The target is a MarR family transcriptional regulator from Lactobacillaceae.

Target sequence: MNDKQYQEIASLLERLSRNNAMSIYGDWIKNSFSKELIASISVLTHNDLKILDSLFKQDLSISDVVSRTGLSQGGVSRRVNMMSEKGIIHKYQNDKNKKTVFLKLNPIGQELFDFHRKLHDHIKEIFFQKTQRFNEEQIRVVISFLEAILT

Starting minibinder sequence: MTLQEIKEAYAEAAALLRQGRNKESQKIHAEVVEALIALEKDYPGNPEYNKVRDEAYILAVIVYYEYVHNQ

Predicted complex (target, then binder):
């Protein structure tokens, strides 16, 4: 590798590390998601995602959420109340244990998981489209090159 | 909030994000998104409103994916 090739590679790596992951998907983002979903993701924290993840495909009590997430009970209770007020989840009591309050994802809460999958799938699809001209051996060389400079 | 006030708040939120002050940026950005949704009916087809809205929605997805989801 000569100095010119090194400078070209270094410039490309710097551009990859700056503002490139999501900026290239801007048009797709504008056309793909409801303003209600955008409003929901704008108020969520990482701890909120832990709570919502625990509720995926199952209803839990607040104490079950605390146990599964490792978050404090006061913290879970505050975020559950916020998410309930925003319509992302709702509280109910089941017929079997009328003292226990259970939490359930509303449709917008379910849509957050679909949003995450759609975003990852779109990123992957764009990568495949941009790289489809490279064969398996060429891709393996790129992987080996990147591994060599990261270690 | 007026459209001009939203533009100023969005610029502040973007600057805070560049400084790594993510929680402060998210607070302002969430208010910006709510305000843009409330103003939508007052600016039908307005190019300046549409540009600000589109940039704010893209930023919302970036903040969510990079700092909320990936933490």
């Amino acid at each position: 590798m000569n100095d010119k090739q090194y400078q070209e590679i270094a410039s490309l790596l710097e551009r990859l590390s700056r503002n490139n992951a999501m900026s290239i998907y801007g048009d797709w983002i504008k056309n793909s998601f409801s303003k209600e979903l955008i409003a929901s993701i704008s108020v969520l924290t990482h701890n909120d995602l832990k709570i919502l993840d625990s509720l995926f495909k199952q209803d839990l009590s607040i104490s079950d959420v605390v146990s599964r997430t490792g978050l404090s009970q006061g913290g879970v209770s505050r975020r559950v109340n916020m998410m309930s007020e925003k319509g992302i989840i709702h509280k109910y009591q089941n017929d079997k244990n009328k003292k226990t309050v259970f939490l359930k994802l509303n449709p917008i809460g379910q849509e957050l998981f679909d949003f995450h999958r759609k975003l990852h799938d779109h990123i992957k699809e764009i990568f495949f489209q941009k790289t489809q001209r490279f064969n398996e051996e060429q891709i393996r060389v790129v992987i080996s090159f990147l591994e060599a400079i990261l270690t | 909030m007026t459209l001009q006030e939203i533009k100023e708040a969005y610029a502040e939120a973007a600057a805070l994000l560049r400084q790594g002050r993510n929680k402060e940026s998210q607070k302002i950005h969430a208010e910006v998104v709510e305000a843009l949704i409330a103003l939508e009916k007052d600016y039908p087809g307005n190019p300046e409103y549409n540009k600000v809205r589109d940039e704010a929605y893209i930023l919302a997805v970036i903040v969510y994916y990079e700092y909320v989801h990936n933490q």

Every structure, gain, loss and neutral effect described here is a computational estimate, not a measurement.

## Q26N

Is the binder change Q26N predicted to be favourable or unfavourable for binding?

Result: Unfavourable. In helix 2, the binder's Gln26 hydrogen-bonds to the backbone of target Leu44. Asparagine keeps the amide but is one carbon shorter, so it may not reach. The variant cannot be placed confidently on the target.

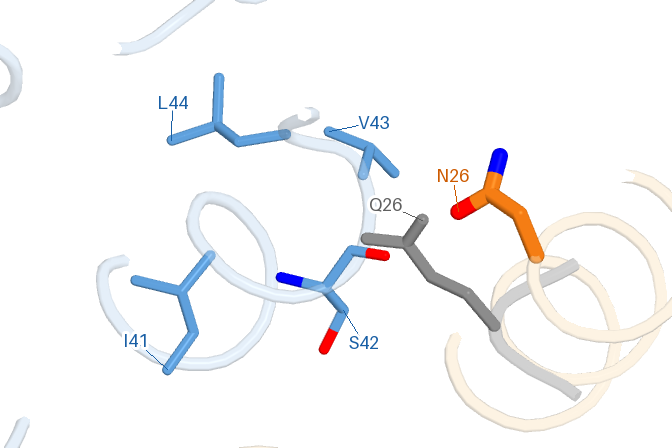
Q26N overlaid on the starting pose near target Ser42 and Leu44, with the old side chain gray, the new one orange and target residues blue. Each close-up shows one of several predicted models, with close polar atoms joined by dashes; some don't hold up in repeat predictions, and the text doesn't count them.

## E40W, D54W and Q71T

Are E40W, D54W and Q71T together a predicted upgrade over the starting design?

Result: No, a large downgrade. Binder Glu40 (helix 2) and Asp54 (helix 3) form salt bridges with target Lys35 and Lys30, respectively, while the terminal Gln71 rests against target His46. Bulky, uncharged tryptophans cannot form those bridges, but no reliable pose emerges and no single change can be blamed.

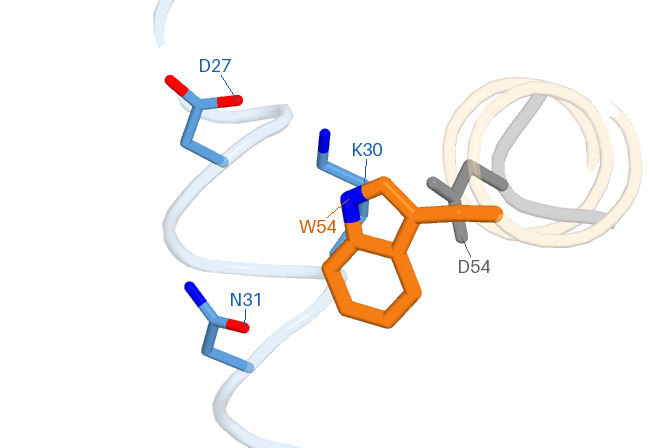
D54W overlaid on the starting pose near target Asp27, Lys30 and Asn31.

## Q26K, V33I and I58V

Hypothetically, would Q26K, V33I and I58V make predicted binding worse or better?

Result: Worse. The binder gives up the Gln26 amide and reshapes two hydrophobic contacts: Val33 against target Ile38 and Ala39, and Ile58 against target Gly26. The variant's placement is uncertain, and any of the three could be responsible.

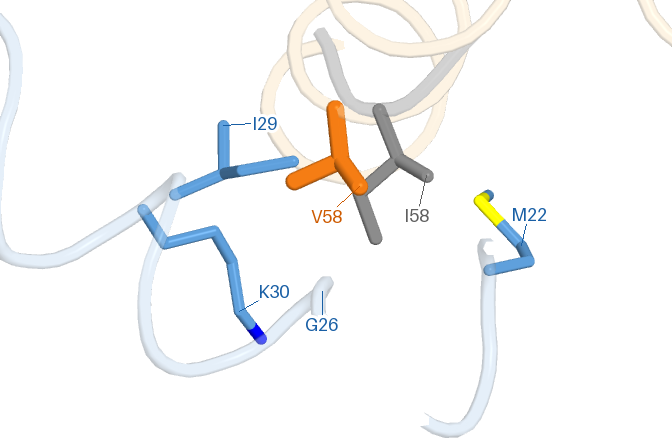
I58V beside target Met22, Gly26, Ile29 and Lys30.

## L17F

Is the L17F variant predicted to be a poorer binder than the starting design?

Result: No, a better one, and it becomes the current lead. Neither side chain at this helix 1 position holds a steady target contact here, so the larger ring may act indirectly. Binder Gln26 gains packing against target Ser42, and binder Val68 against target Leu44, while binder Tyr65 loses its packing with target His120.

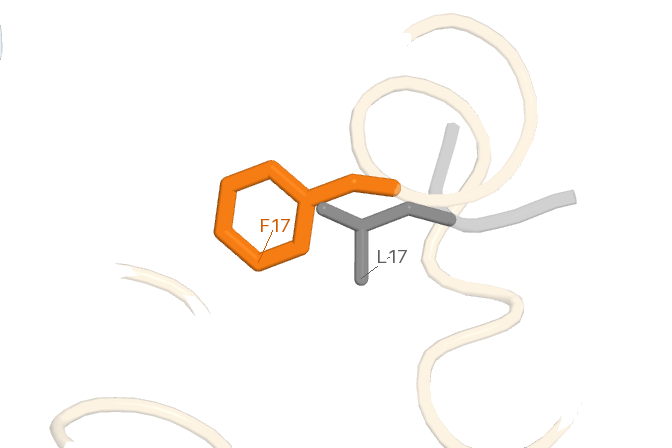
L17F, with no target residue close enough to show.

## Q26V

Weaker or stronger in the prediction: the binder with Q26V?

Result: Much weaker. In the current lead, Gln26 hydrogen-bonds to the backbone of target Ser42 and Leu44. Valine's short, nonpolar side chain cannot do so, which may explain why no dependable pose is found.

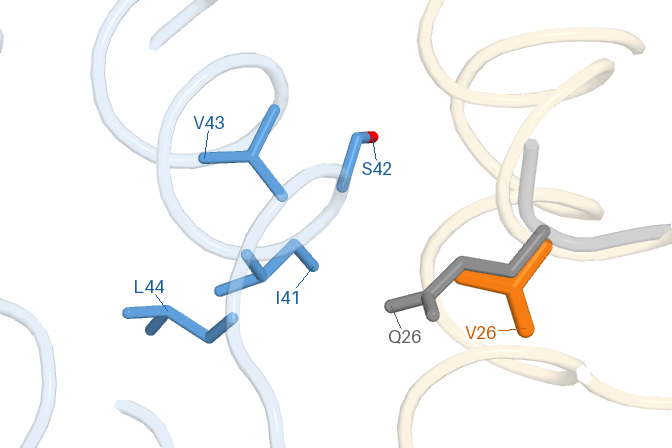
Q26V overlaid on the lead's pose near target Ser42 and Leu44.

## Q71L

Is Q71L expected to be favourable or unfavourable for binding?

Result: Unfavourable. The binder's last residue, Gln71, lies against target His46, whereas leucine only grazes it. Added hydrophobicity apparently does not make up for the looser contact.

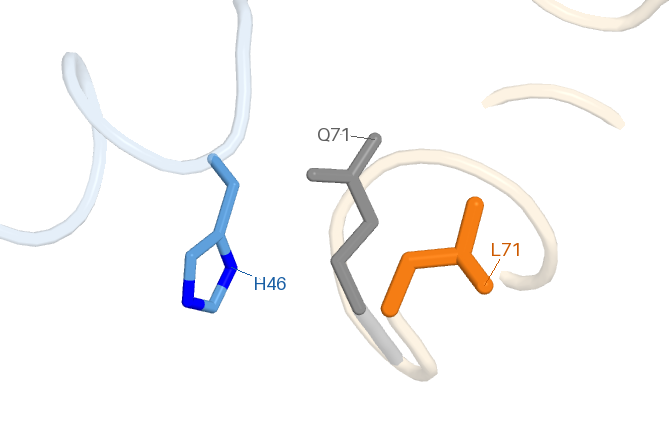
Q71L beside target His46.

## I62L

Is I62L a predicted upgrade over the current lead?

Result: No, a sideways move, and it is not kept. Both side chains at this helix 3 position sit against target Ala21 and Met22, suggesting that the patch accepts either branching pattern at this size.

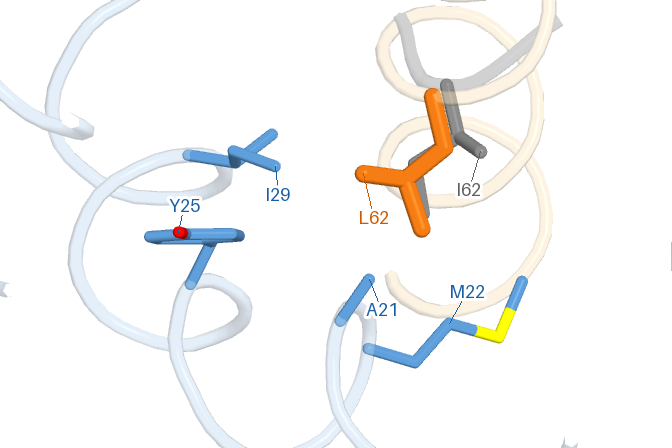
I62L beside target Ala21, Met22, Tyr25 and Ile29.

## H29N

Would H29N make modelled binding worse or better?

Result: Much better, and it joins L17F in the current lead. Binder His29, in helix 2, only brushes target Ser42, and asparagine makes no lasting target contact. However, binder Gln26 gains a hydrogen bond to the backbone of target Ile41. A smaller neighbour may let the glutamine settle more closely.

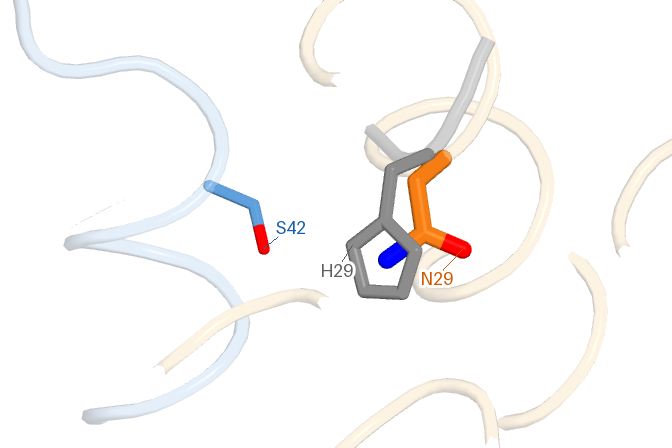
H29N beside target Ser42.

## N22L

Is the N22L variant predicted to bind more poorly than the current lead?

Result: No, about equally, and binder Asn22 stays. Neither residue at this helix 2 position consistently touches the target, which probably explains the indifference.

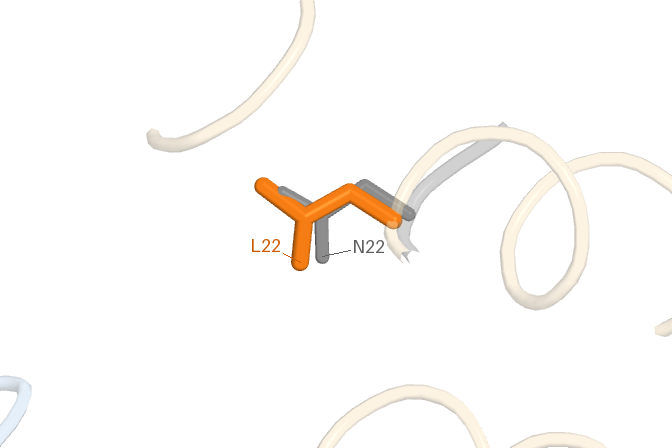
N22L, with no target residue near enough to draw.

## E40M

Weaker or stronger, as computed: the binder with E40M?

Result: Much weaker. Binder Glu40 forms a salt bridge with target Lys35, while neutral methionine finds no steady partner. Packing against target Ala39 also passes from binder Val33 to Ile37, but the lost charge pair is the likelier cause.

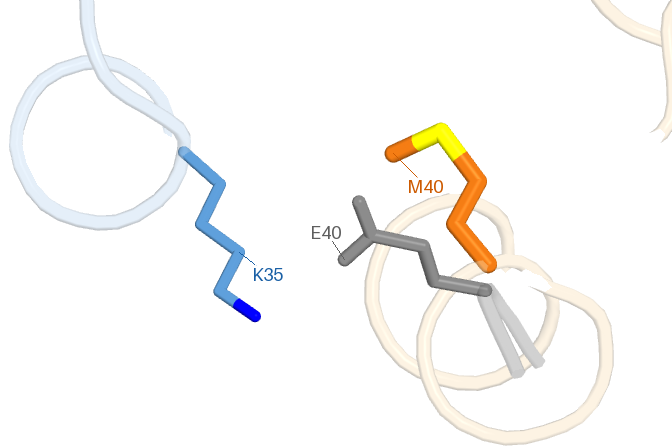
E40M beside target Lys35.

## Q26D

Is Q26D favourable or unfavourable for predicted binding?

Result: Strongly unfavourable. The lead's Gln26 hydrogen-bonds to the backbone of target Ile41, Ser42 and Leu44. Aspartate is shorter, and its carboxylate cannot donate hydrogen bonds to backbone carbonyls. That is a plausible cause, though the variant has no trustworthy pose.

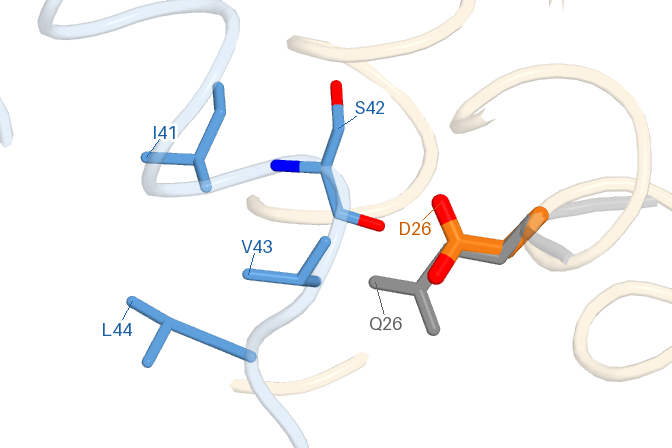
Q26D overlaid on the lead's pose near target Ile41, Ser42 and Leu44.

## A60I

Is A60I an upgrade for modelled binding?

Result: No, a downgrade. Binder Ala60, in helix 3, lightly touches target Ile38, Ile41 and Ser42, and isoleucine packs against them all. The added contact does not explain the decline, though a branched side chain may crowd this spot.

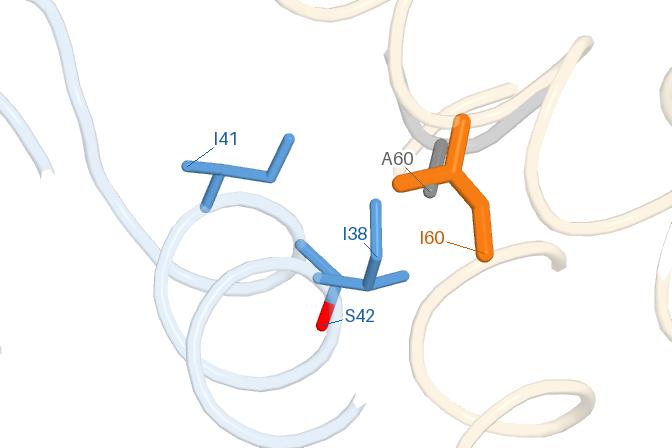
A60I beside target Ile38, Ile41 and Ser42.

## V33A

Would V33A be expected to make binding worse or better?

Result: Worse. From helix 2, binder Val33 covers target Ile38 and Ala39, but alanine reaches only Ala39. Binder Tyr64 also loses contact with target Leu44. A new salt bridge from binder Glu34 to target Lys86 apparently cannot offset the lost hydrophobic packing.

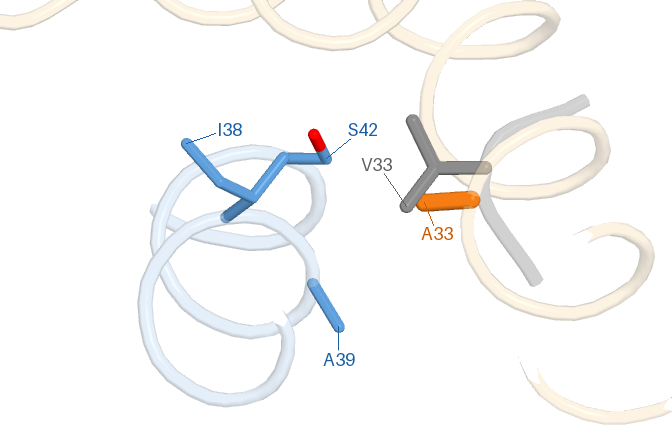
V33A beside target Ile38, Ala39 and Ser42.

## D54W, I62K and Y64F

Is the variant with D54W, I62K and Y64F predicted to be a poorer binder than the current lead?

Result: Yes, far poorer. In the lead's helix 3, Asp54 meets target Lys30 and Ile62 meets target Met22. Binder Tyr64 nestles among target Ile41, Leu44, Leu49 and Phe115 and hydrogen-bonds to His116. The changes remove an acid, put a charge at a hydrophobic contact and delete a hydroxyl. Their effects cannot be separated, and the pose is unresolved.

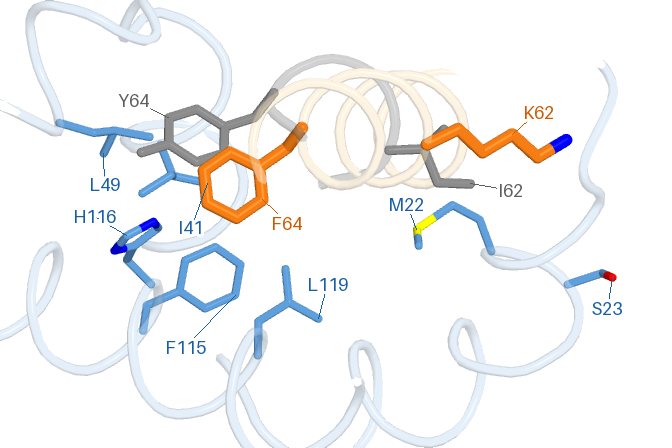
Y64F and I62K with target Met22, Ile41, Leu49, Phe115 and His116.

## Q26A

Weaker or stronger in the model: the binder with Q26A?

Result: Much weaker. Alanine loses the glutamine's hydrogen bonds to the target backbone and scarcely reaches target Ser42. Binder Val33 shifts from target Ile38 and Ala39 to Ser42, and binder Ile37 leaves target Lys35. Although helix 3 gains some contacts, the pattern suggests that Gln26 holds helix 2 in place.

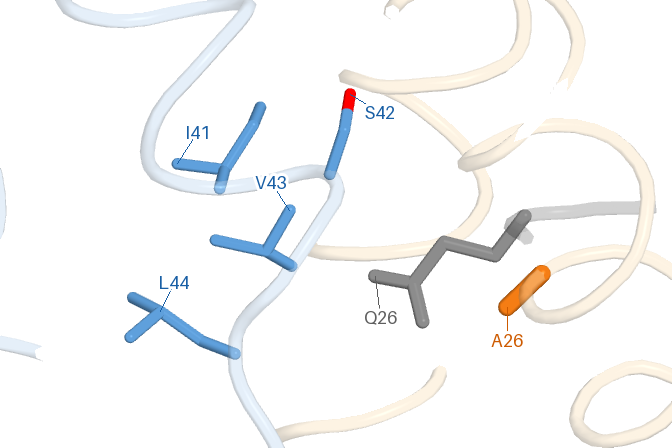
Q26A beside target Ile41, Ser42, Val43 and Leu44.

## E40H

Is E40H computed to be favourable or unfavourable for binding?

Result: Strongly unfavourable. Histidine loses the salt bridge to target Lys35, and binder Ile37 slips off the same lysine. Binder Asp54 regains its bridge to target Lys30 without rescuing the variant. As with methionine, the missing negative charge seems to matter.

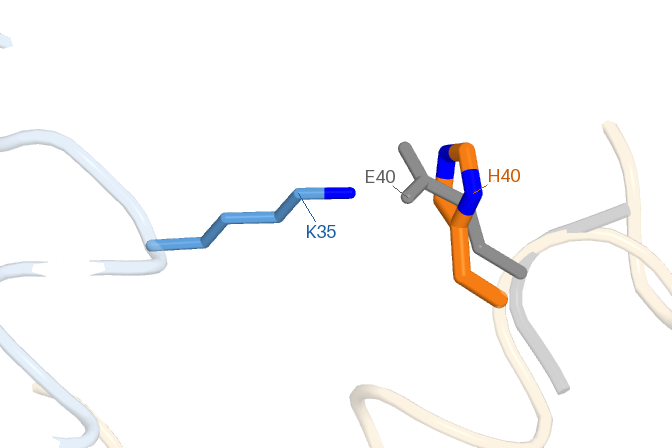
E40H beside target Lys35.

## H69S, N70L and Q71P

Are H69S, N70L and Q71P a predicted upgrade over the current lead?

Result: Yes, an upgrade, and all three carry forward. At the end of helix 3, binder His69 lies against target His116 and hydrogen-bonds to His120; serine both bonds to and packs against His120. In the binder's tail, Leu70 skims target His46 and His120, where Asn70 has no steady contact, and Pro71 touches His46 more lightly than glutamine does.

Binder Val61 and Tyr64 gain target Leu119, and binder Ile62 gains target Ile29. This packing may outweigh the loss of Gln26's bond to target Ile41 and of Tyr64's packing with target Leu44 and His116. No one change can take the credit.

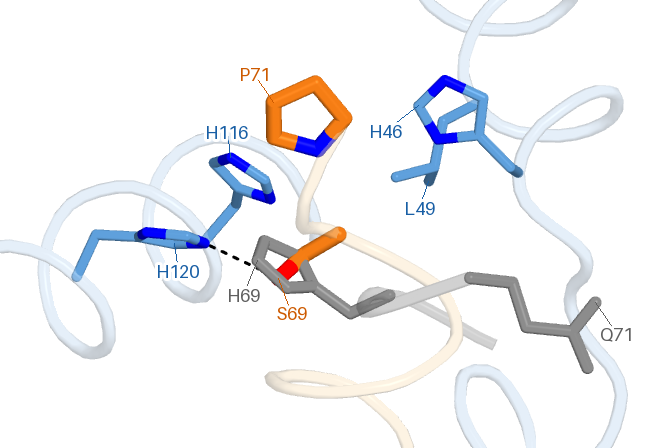
H69S and Q71P with target His46, Leu49, His116 and His120.

## A60M, V61I and I62W

Would A60M, V61I and I62W make predicted binding worse or better?

Result: Much worse. All three enlarge helix 3 side chains. Binder Met60 presses against target Ile38, Ile41 and Ser42, which alanine only grazes. Binder Ile61 gains target Met22 and Phe33 but loses Leu119, and binder Trp62 keeps target Met22 but loses Ala21 and Ile29. The combined bulk may displace helix 2, where Val33 leaves target Ile38 and Ala39.

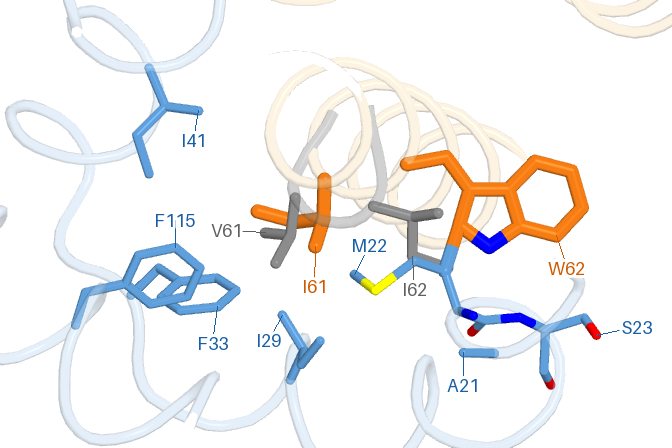
V61I and I62W with target Ala21, Met22, Ile29, Phe33 and Phe115.

## I58S

Weaker or stronger, by prediction: the binder with I58S?

Result: Neither, and the current lead stands. Binder Ile58, in helix 3, rests on target Met22, Gly26 and Ile29, while serine only brushes the last two. Binder Ile62 loses target Ile29, and binder Tyr64 gains target Leu112. The packing at position 58 appears dispensable.

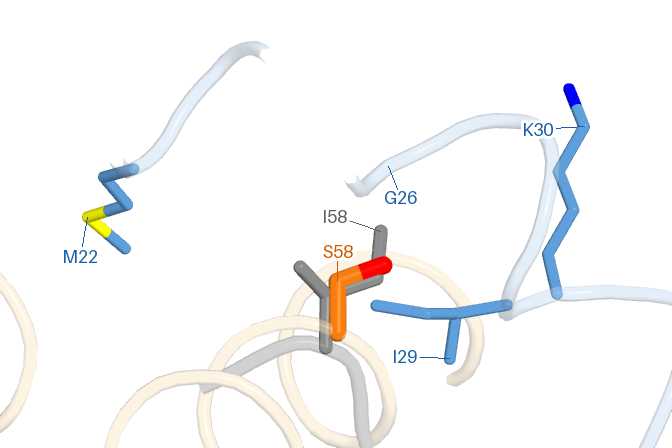
I58S beside target Met22, Gly26, Ile29 and Lys30.

## What does this target want from a binder?

The best variant carries L17F, H29N, H69S, N70L and Q71P. It has a confidently modelled interface and is predicted to bind far better than the start.

Final sequence: MTLQEIKEAYAEAAALFRQGRNKESQKINAEVVEALIALEKDYPGNPEYNKVRDEAYILAVIVYYEYVSLP

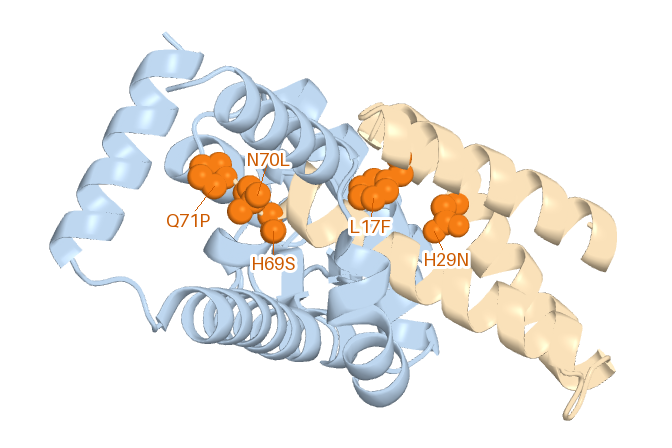
The final complex, with the target pale blue, the binder pale orange and side chains that differ from the start as orange spheres.

On binder helix 2, the predictions favour Gln26, whose long amide side chain reaches the backbone of target Ser42 and Leu44. They also favour hydrophobic Val33 against target Ile38 and Ala39, and negatively charged Glu40 opposite target Lys35.

On helix 3, the favoured design keeps Ala60 small. Its Val61, Ile62, Tyr64, Tyr65 and Val68 cover a largely hydrophobic target surface that includes Met22, Ile29, Leu49, Phe115 and Leu119, though of these binder positions only 62 is varied alone. Binder Tyr64 and Ser69 add hydrogen bonds to target His116 and His120, respectively.

Around this core, the predictions favour binder Asn29, the Ser69–Leu70–Pro71 ending as a set, and Phe17, which touches target Asn19 in the final model. They tolerate N22L, I58S and I62L. They argue against replacing Gln26, removing the charge at 40, trimming Val33 to alanine, using Q71L alone, or adding bulk around position 60, even when that bulk makes more contact.